User: How does a small helical binder cover an oily patch on a helix while accommodating the charged and polar groups at its edges? The target is a DUF4911 domain-containing protein from an unclassified Hydrogenobaculum, and the binder has 90 residues.

Target sequence: MRKSDLKVVIKLSKEGELLILDAIITGAPNRLGLTRTRPYDKKTLEILTTDFQINDLMEFVETLKPYFSIESVEIEQ

Starting binder: GYSIIDILLAALEGVTDDEDFSEPAAEALKKFVEKQKEELEKKAKEEGDEKAKKKAEALEEVLEILEKYGKDPEKAKKKIKKVLEKFKAI

Modelled complex:
């Protein structure tokens, strides 16, 4: 199991926001190498990332929380 | 941090390329854009920032498009792309 294969799982409480959140994370200019997102269902976004980039990703997600109904953000190993 | 303008651009470009654009997504986009327009209007009034005023006007055009063409997603996407080009030029 490679340590560079980390997954961040974002769950939303509303259905309509996932498309917008996915577009923002995929298109953010400073997220090179992070942008392998996989919508699991209408409220769950999976983000494939690395141990080099996960802290920047988590910080970015924190800045998005005022705009989205984020229920949880979990890191899976 | 990340620029609000960069976040708006990513959201608008991503949505206009998505074939699954739906009424709940349009509503979420309206709320997000409306909030950013309000921030730009505040900056324009408090600082006399003409660029912020023009950006807010472009966002109002996006909101009008979403309101008018919510049931015709291909037309809405094309019109939003044109407004997006104006937004980028400001």
């Amino acid at each position: 199991m490679r340590k560079s294969d980390l997954k961040v799982v974002i769950k939303l409480s509303k259905e309509g926001e996932l498309l917008i959140l996915d577009a923002i994370i995929t298109g953010a200019p400073n997220r090179l190498g992070l942008t392998r997102t996989r919508p699991y269902d209408k409220k769950t976004l999976e983000i494939l990332t690395t141990d080099f980039q996960i802290n920047d990703l988590m910080e970015f997600v924190e800045t998005l929380k005022p705009y989205f109904s984020i229920e949880s953000v979990e890191i899976e190993q | 941090g990340y620029s609000i303008i960069d976040i708006l651009l990513a959201a608008l470009e991503g949505v206009t390329d998505d074939e699954d654009f739906s009424e709940p997504a349009a509503e979420a986009l309206k709320k997000f854009v409306e909030k950013q327009k309000e921030e730009l209007e505040k900056k324009a009034k408090e600082e006399g920032d003409e660029k912020a005023k023009k950006k807010a006007e472009a966002l109002e055009e996006v909101l009008e498009i979403l309101e008018k063409y919510g049931k015709d997603p291909e037309k809405a996407k094309k019109k939003i792309k044109k407004v997006l080009e104006k937004f980028k030029a400001i």

Advisor: The site offers hydrophobic L19, I20, I24 and F60 and aromatic Y67, alongside K14, E17 and N30. The binder meets it with two helices and nearby loops. All structures and binding effects here are computational predictions, not measurements.

User: Is G14->W a predicted upgrade over the starting design?

Advisor: No, it's a downgrade. Binder G14, in helix 1, only grazes target A23, and tryptophan leaves no reliable pose. There may be too little room for its rings.

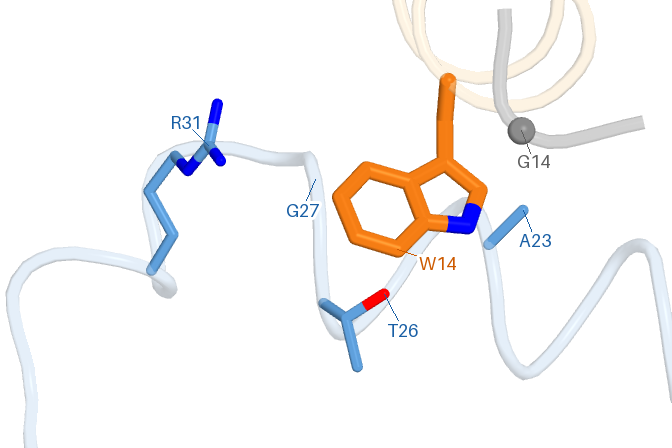
G14->W near target A23, T26 and G27, with the old side chain gray, the new one orange and target residues blue. Dashes in these pictures mark polar contacts in a single prediction; a bond that most other predictions lack is treated as absent in the text.

User: Is A10->L/A25->P/F32->L expected to improve on the starting design?

Advisor: No, it's a step backward. Binder A10 rests on target G27, binder A25 on target L19, and binder F32 on target I24 and Y67. The mutant's placement is uncertain. Proline could disrupt helix 2, but either leucine could also be responsible.

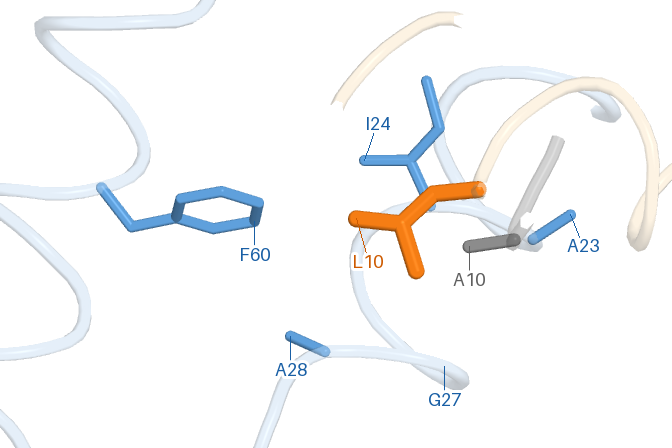
A10->L near target A23, I24 and G27.

User: Does Y2->L/F32->A reduce predicted affinity?

Advisor: Yes, sharply. Binder Y2, in a loop, hydrogen-bonds to target N30 and R31 and lies against R31 and F60. With both aromatic rings gone, no dependable pose emerges. Alanine probably cannot cover the hydrophobic surface beneath binder F32, though neither mutation is tested alone.

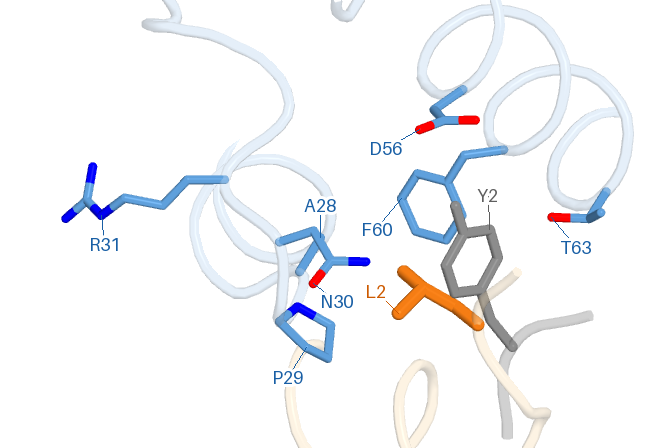
Y2->L near target N30, R31 and F60.

User: Good or bad for predicted binding: L8->V/A28->S?

Advisor: Good, and this becomes the best design so far. Binder position 8 has no lasting target contact with either side chain. In helix 2, binder A28 touches target E17, while serine reaches G16 too. A small polar group may suit this charged edge, but the valine could contribute indirectly.

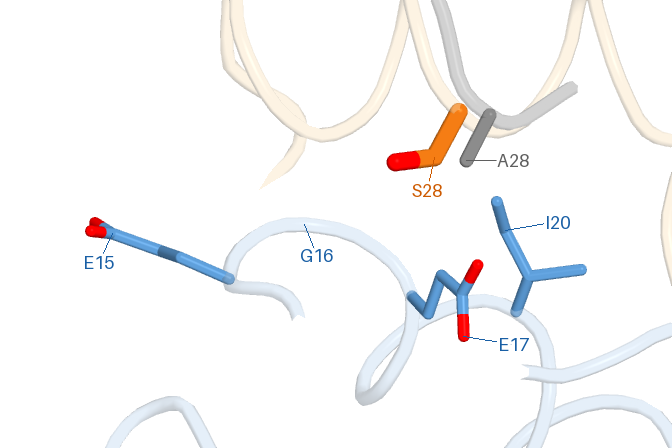
A28->S near target G16 and E17.

User: Is Y2->P/K35->M/E39->D a predicted upgrade over the best design so far?

Advisor: Yes, it's an upgrade, and all three carry forward. Binder Y2, which now lies against target A28, P29 and F60, gives way to a proline touching N30 and F60. Binder M35 keeps lysine's contact with target Y67, without the charge. Binder D39 hydrogen-bonds to that tyrosine, where glutamate has no stable contact, and binder I7 gains target F60. A better setting for the tyrosine is plausible, but the credit cannot be divided.

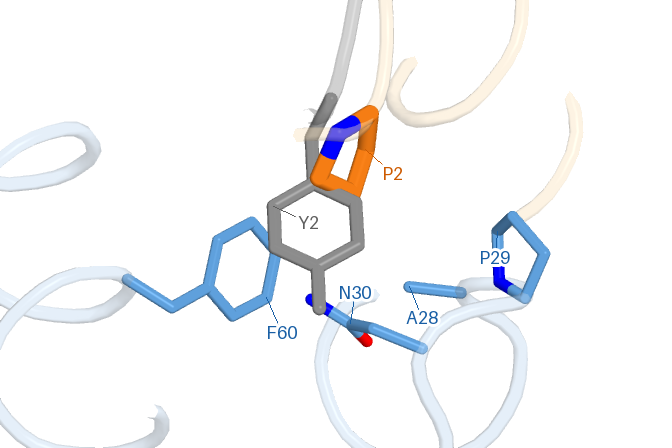
Y2->P near target P29, N30 and F60.

User: Is P24->V expected to improve on the best design so far?

Advisor: No, it's a large step backward. Binder P24, in helix 2, skims target E15 and G16, while valine sits more firmly against G16. The contacts don't explain the loss; proline may help shape the backbone here.

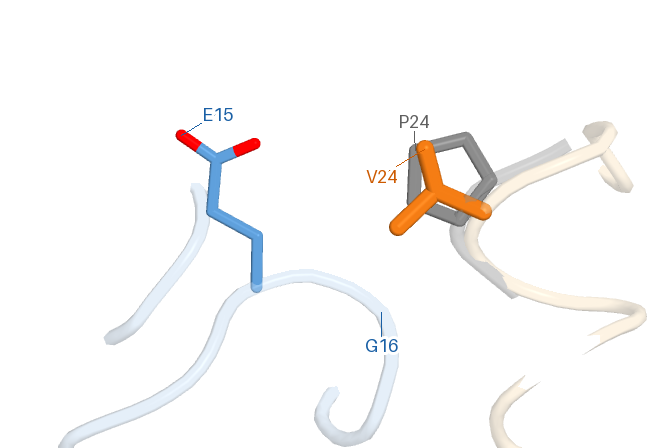
P24->V near target E15 and G16.

User: Does I7->Y/A11->S reduce predicted affinity?

Advisor: Yes, greatly. In helix 1, binder I7 and A11 both meet target I24, and I7 also meets F60. The mutant has no trustworthy pose. Added bulk or hydroxyl groups may fit poorly on this oily surface.

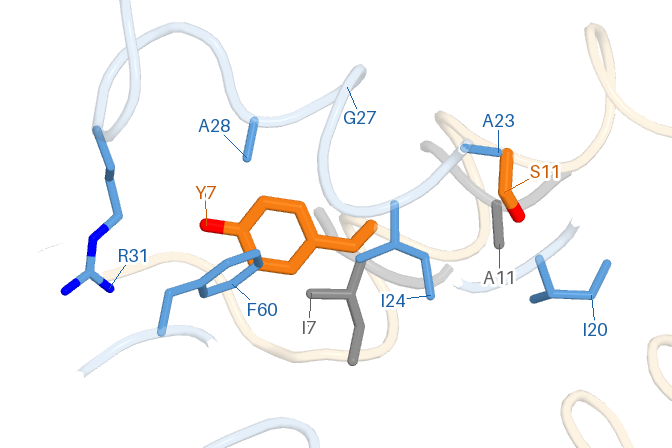
I7->Y/A11->S near target I20, I24 and F60.

User: Good or bad for predicted binding: L29->V?

Advisor: Very bad. Binder L29, in helix 2, sits against target I20, which the shorter valine hardly reaches. The binder shifts: its P2 and I7 leave target F60 and its A10 leaves G27. New contacts with target T63 and Y67 apparently fail to compensate.

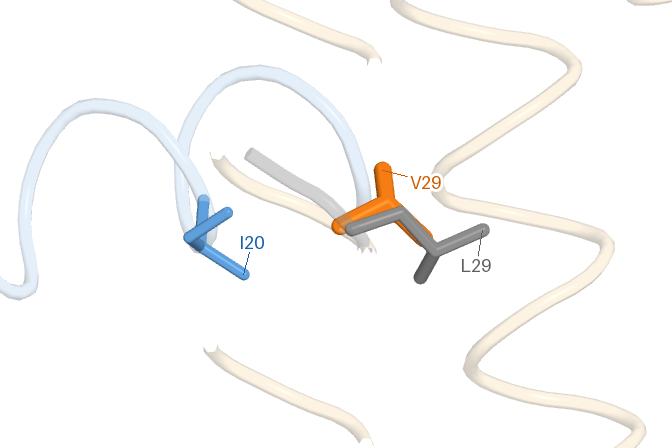
L29->V near target I20, with the old binder laid onto the new pose.

User: Is L29->F a predicted upgrade over the best design so far?

Advisor: No, it's a downgrade. Phenylalanine also only brushes target I20, and the binder moves again. Its P2 and I4 gain backbone hydrogen bonds to target Y67, but P2 loses target F60, and I7 loses both I24 and F60. With smaller and larger side chains both faring worse, leucine's shape seems to matter.

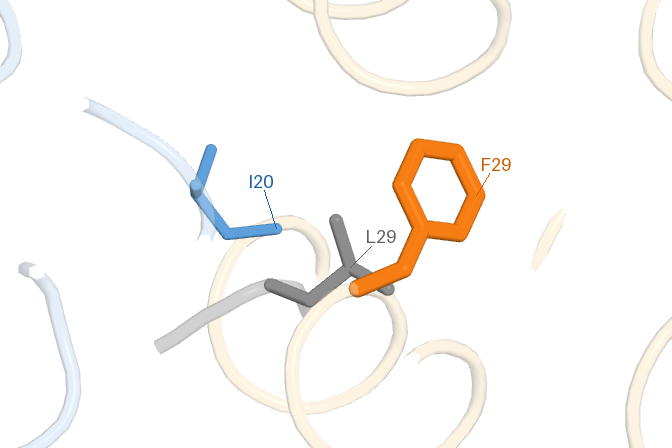
L29->F near target I20.

User: Is A10->Q/G14->L expected to improve on the best design so far?

Advisor: No, it's a major step backward. Binder L14 contacts target A23 more fully than glycine does, but binder Q10 only skims target G27 and A28, losing alanine's close fit on G27. Binder P2 also leaves target F60. As with tryptophan earlier, extra bulk may hold helix 1 away from the target.

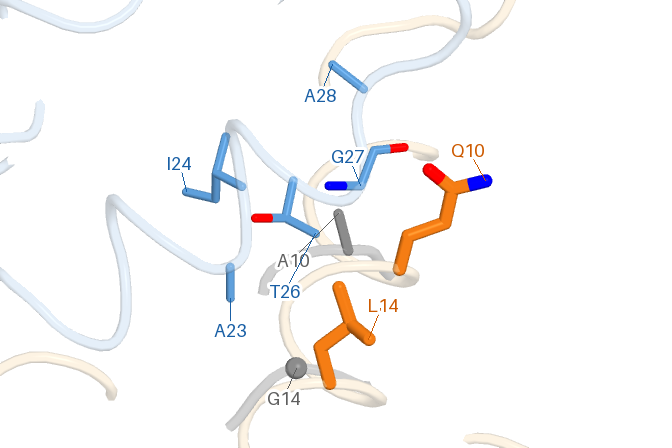
A10->Q/G14->L near target A23, G27 and A28.

User: Does D18->W/F21->I/D39->F reduce predicted affinity?

Advisor: Yes, substantially. Binder loop residues D18 and F21 lie against target L19, and binder D39 hydrogen-bonds to target Y67. Phenylalanine cannot make that bond, and the loop may be disturbed too. With no reliable pose, the cause stays open.

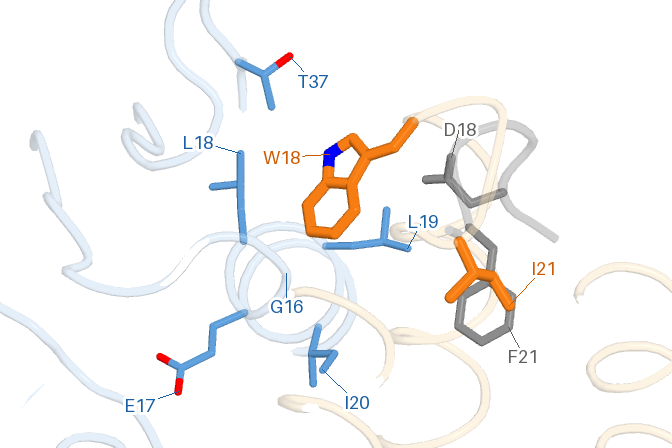
D18->W/F21->I near target L19 and I20, with the mutant laid onto the earlier design's pose.

User: Good or bad for predicted binding: D20->L/F32->Y/Q36->Y?

Advisor: Very bad. Binder D20 only grazes target L19, but binder F32 nestles among target I20, I24, Y67 and F68, and binder Q36 adjoins that tyrosine. The mutant finds no convincing placement. A buried hydroxyl at position 32 or crowding at 36 could be responsible.

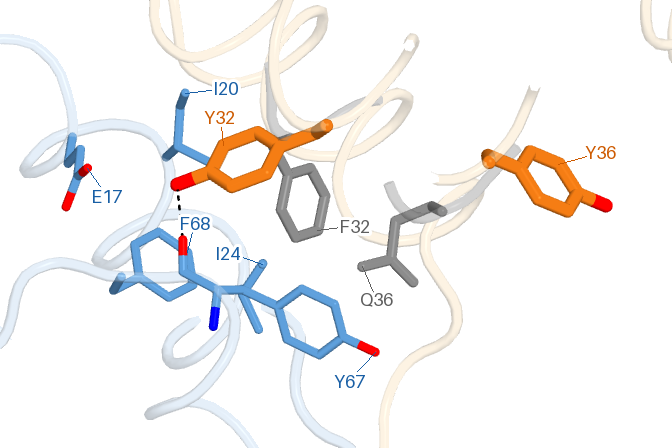
F32->Y/Q36->Y near target I20, I24, Y67 and F68.

User: Is A25->T/L29->V a predicted upgrade over the best design so far?

Advisor: No, it's a steep downgrade. Binder A25 and L29 cover target L19 and I20 respectively, and the mutant's pose is uncertain. Since L29->V is very unfavorable alone, this says little about threonine.

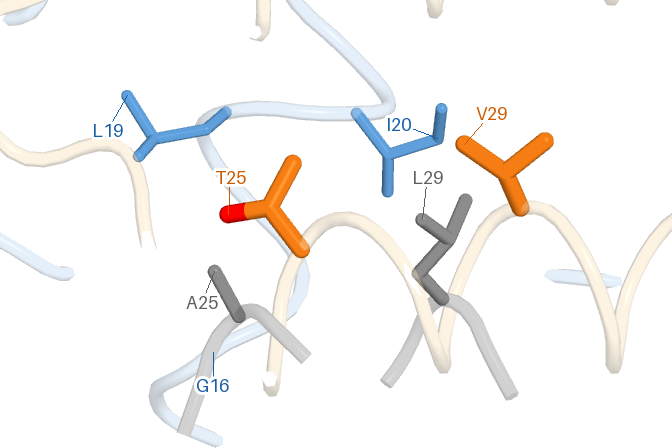
A25->T/L29->V near target G16, L19 and I20.

User: Is A25->V expected to improve on the best design so far?

Advisor: Yes, it's an improvement, and it carries forward. Binder V25 keeps alanine's partner, target L19. Its extra methyl groups probably cover that leucine more fully.

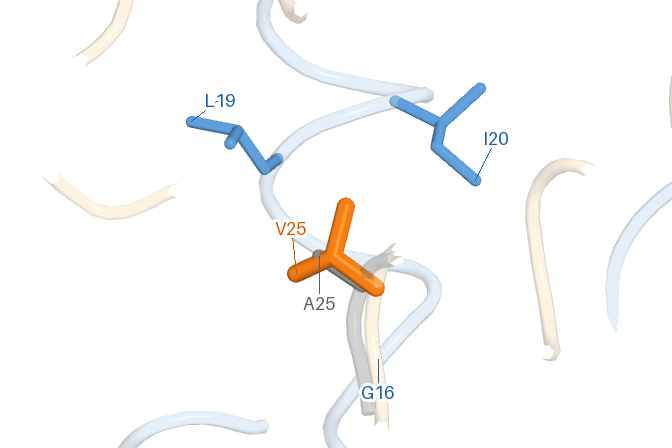
A25->V near target G16, L19 and I20.

User: Does P24->V/E34->K reduce predicted affinity?

Advisor: Yes, heavily. Binder V24 grazes target L19, whereas proline grazes G16, and binder position 34 has no lasting target contact either way. The binder slides toward target T63 and Y67, losing its P2 contacts with target N30 and F60 and its D6 contact with target P29. The earlier result for P24->V alone makes valine the likelier cause.

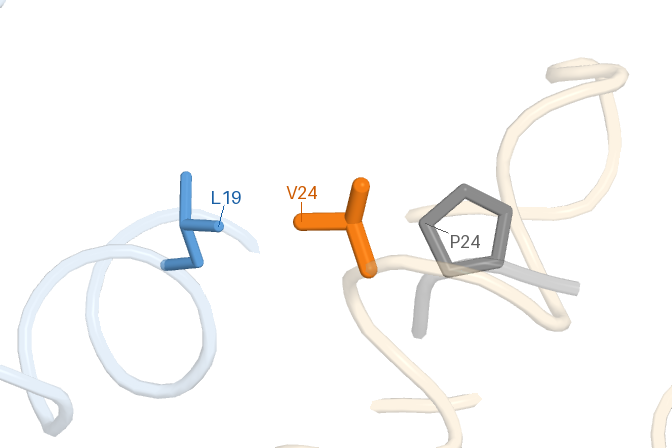
P24->V near target L19, with the old binder laid onto the new pose.

User: Good or bad for predicted binding: V15->T?

Advisor: Very bad. Binder V15, in helix 1, lies against target L19 and I20, and threonine yields no dependable pose. The two side chains are similar in shape, so the likely cost is putting a hydroxyl against hydrocarbon.

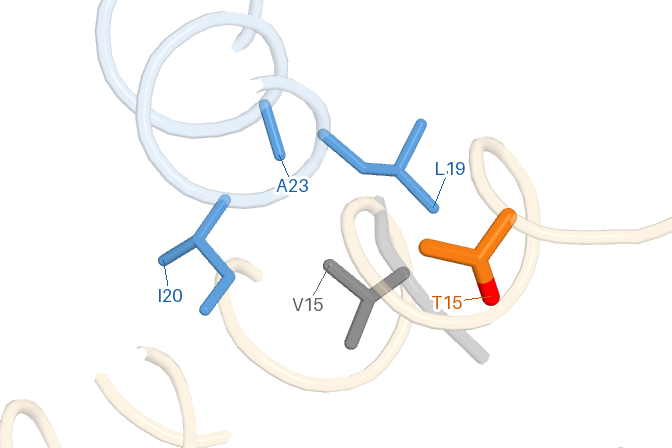
V15->T near target L19, I20 and A23, with the mutant laid onto the earlier design's pose.

User: Which design comes out best overall, and what does this target want?

Advisor: The best carries Y2->P/L8->V/A25->V/A28->S/K35->M/E39->D. It is predicted to bind far better than the start, with a confidently modelled interface.

Final binder: GPSIIDIVLAALEGVTDDEDFSEPVAESLKKFVEMQKEDLEKKAKEEGDEKAKKKAEALEEVLEILEKYGKDPEKAKKKIKKVLEKFKAI

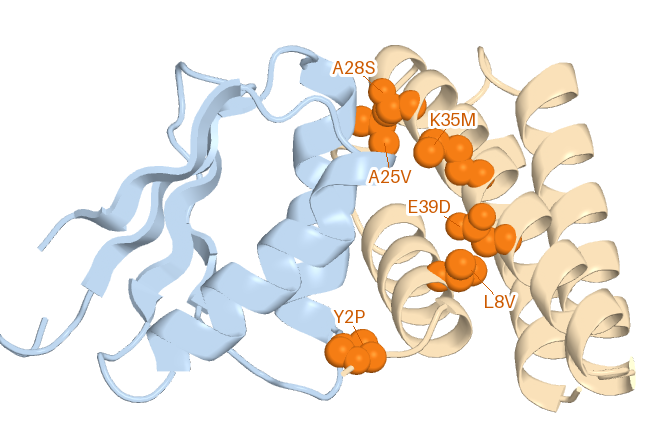
The final complex, with the target pale blue, the binder pale orange and side chains that differ from the start as orange spheres.

The predictions favor closely fitted hydrophobic side chains over target L19 and I20. Single mutations support valine at binder positions 15 and 25 and leucine at 29, plus proline at 24, perhaps for its backbone shape.

Combined mutations suggest keeping binder I7, A11 and F32 around target I24, and a small residue at binder position 10 against target G27. At the edges, the favored design sets binder P2 against target N30 and F60, binder S28 beside target G16 and E17, and binder M35, Q36 and hydrogen-bonding D39 around target Y67, though their separate contributions are unresolved.

The predictions argue against bulk at binder position 14, hydroxyl groups on the oily patch, and replacing binder L29 or P24 with the side chains tried. A new contact is not enough in itself: mutants that shift the binder off target F60 are expected to bind more weakly despite touching new residues.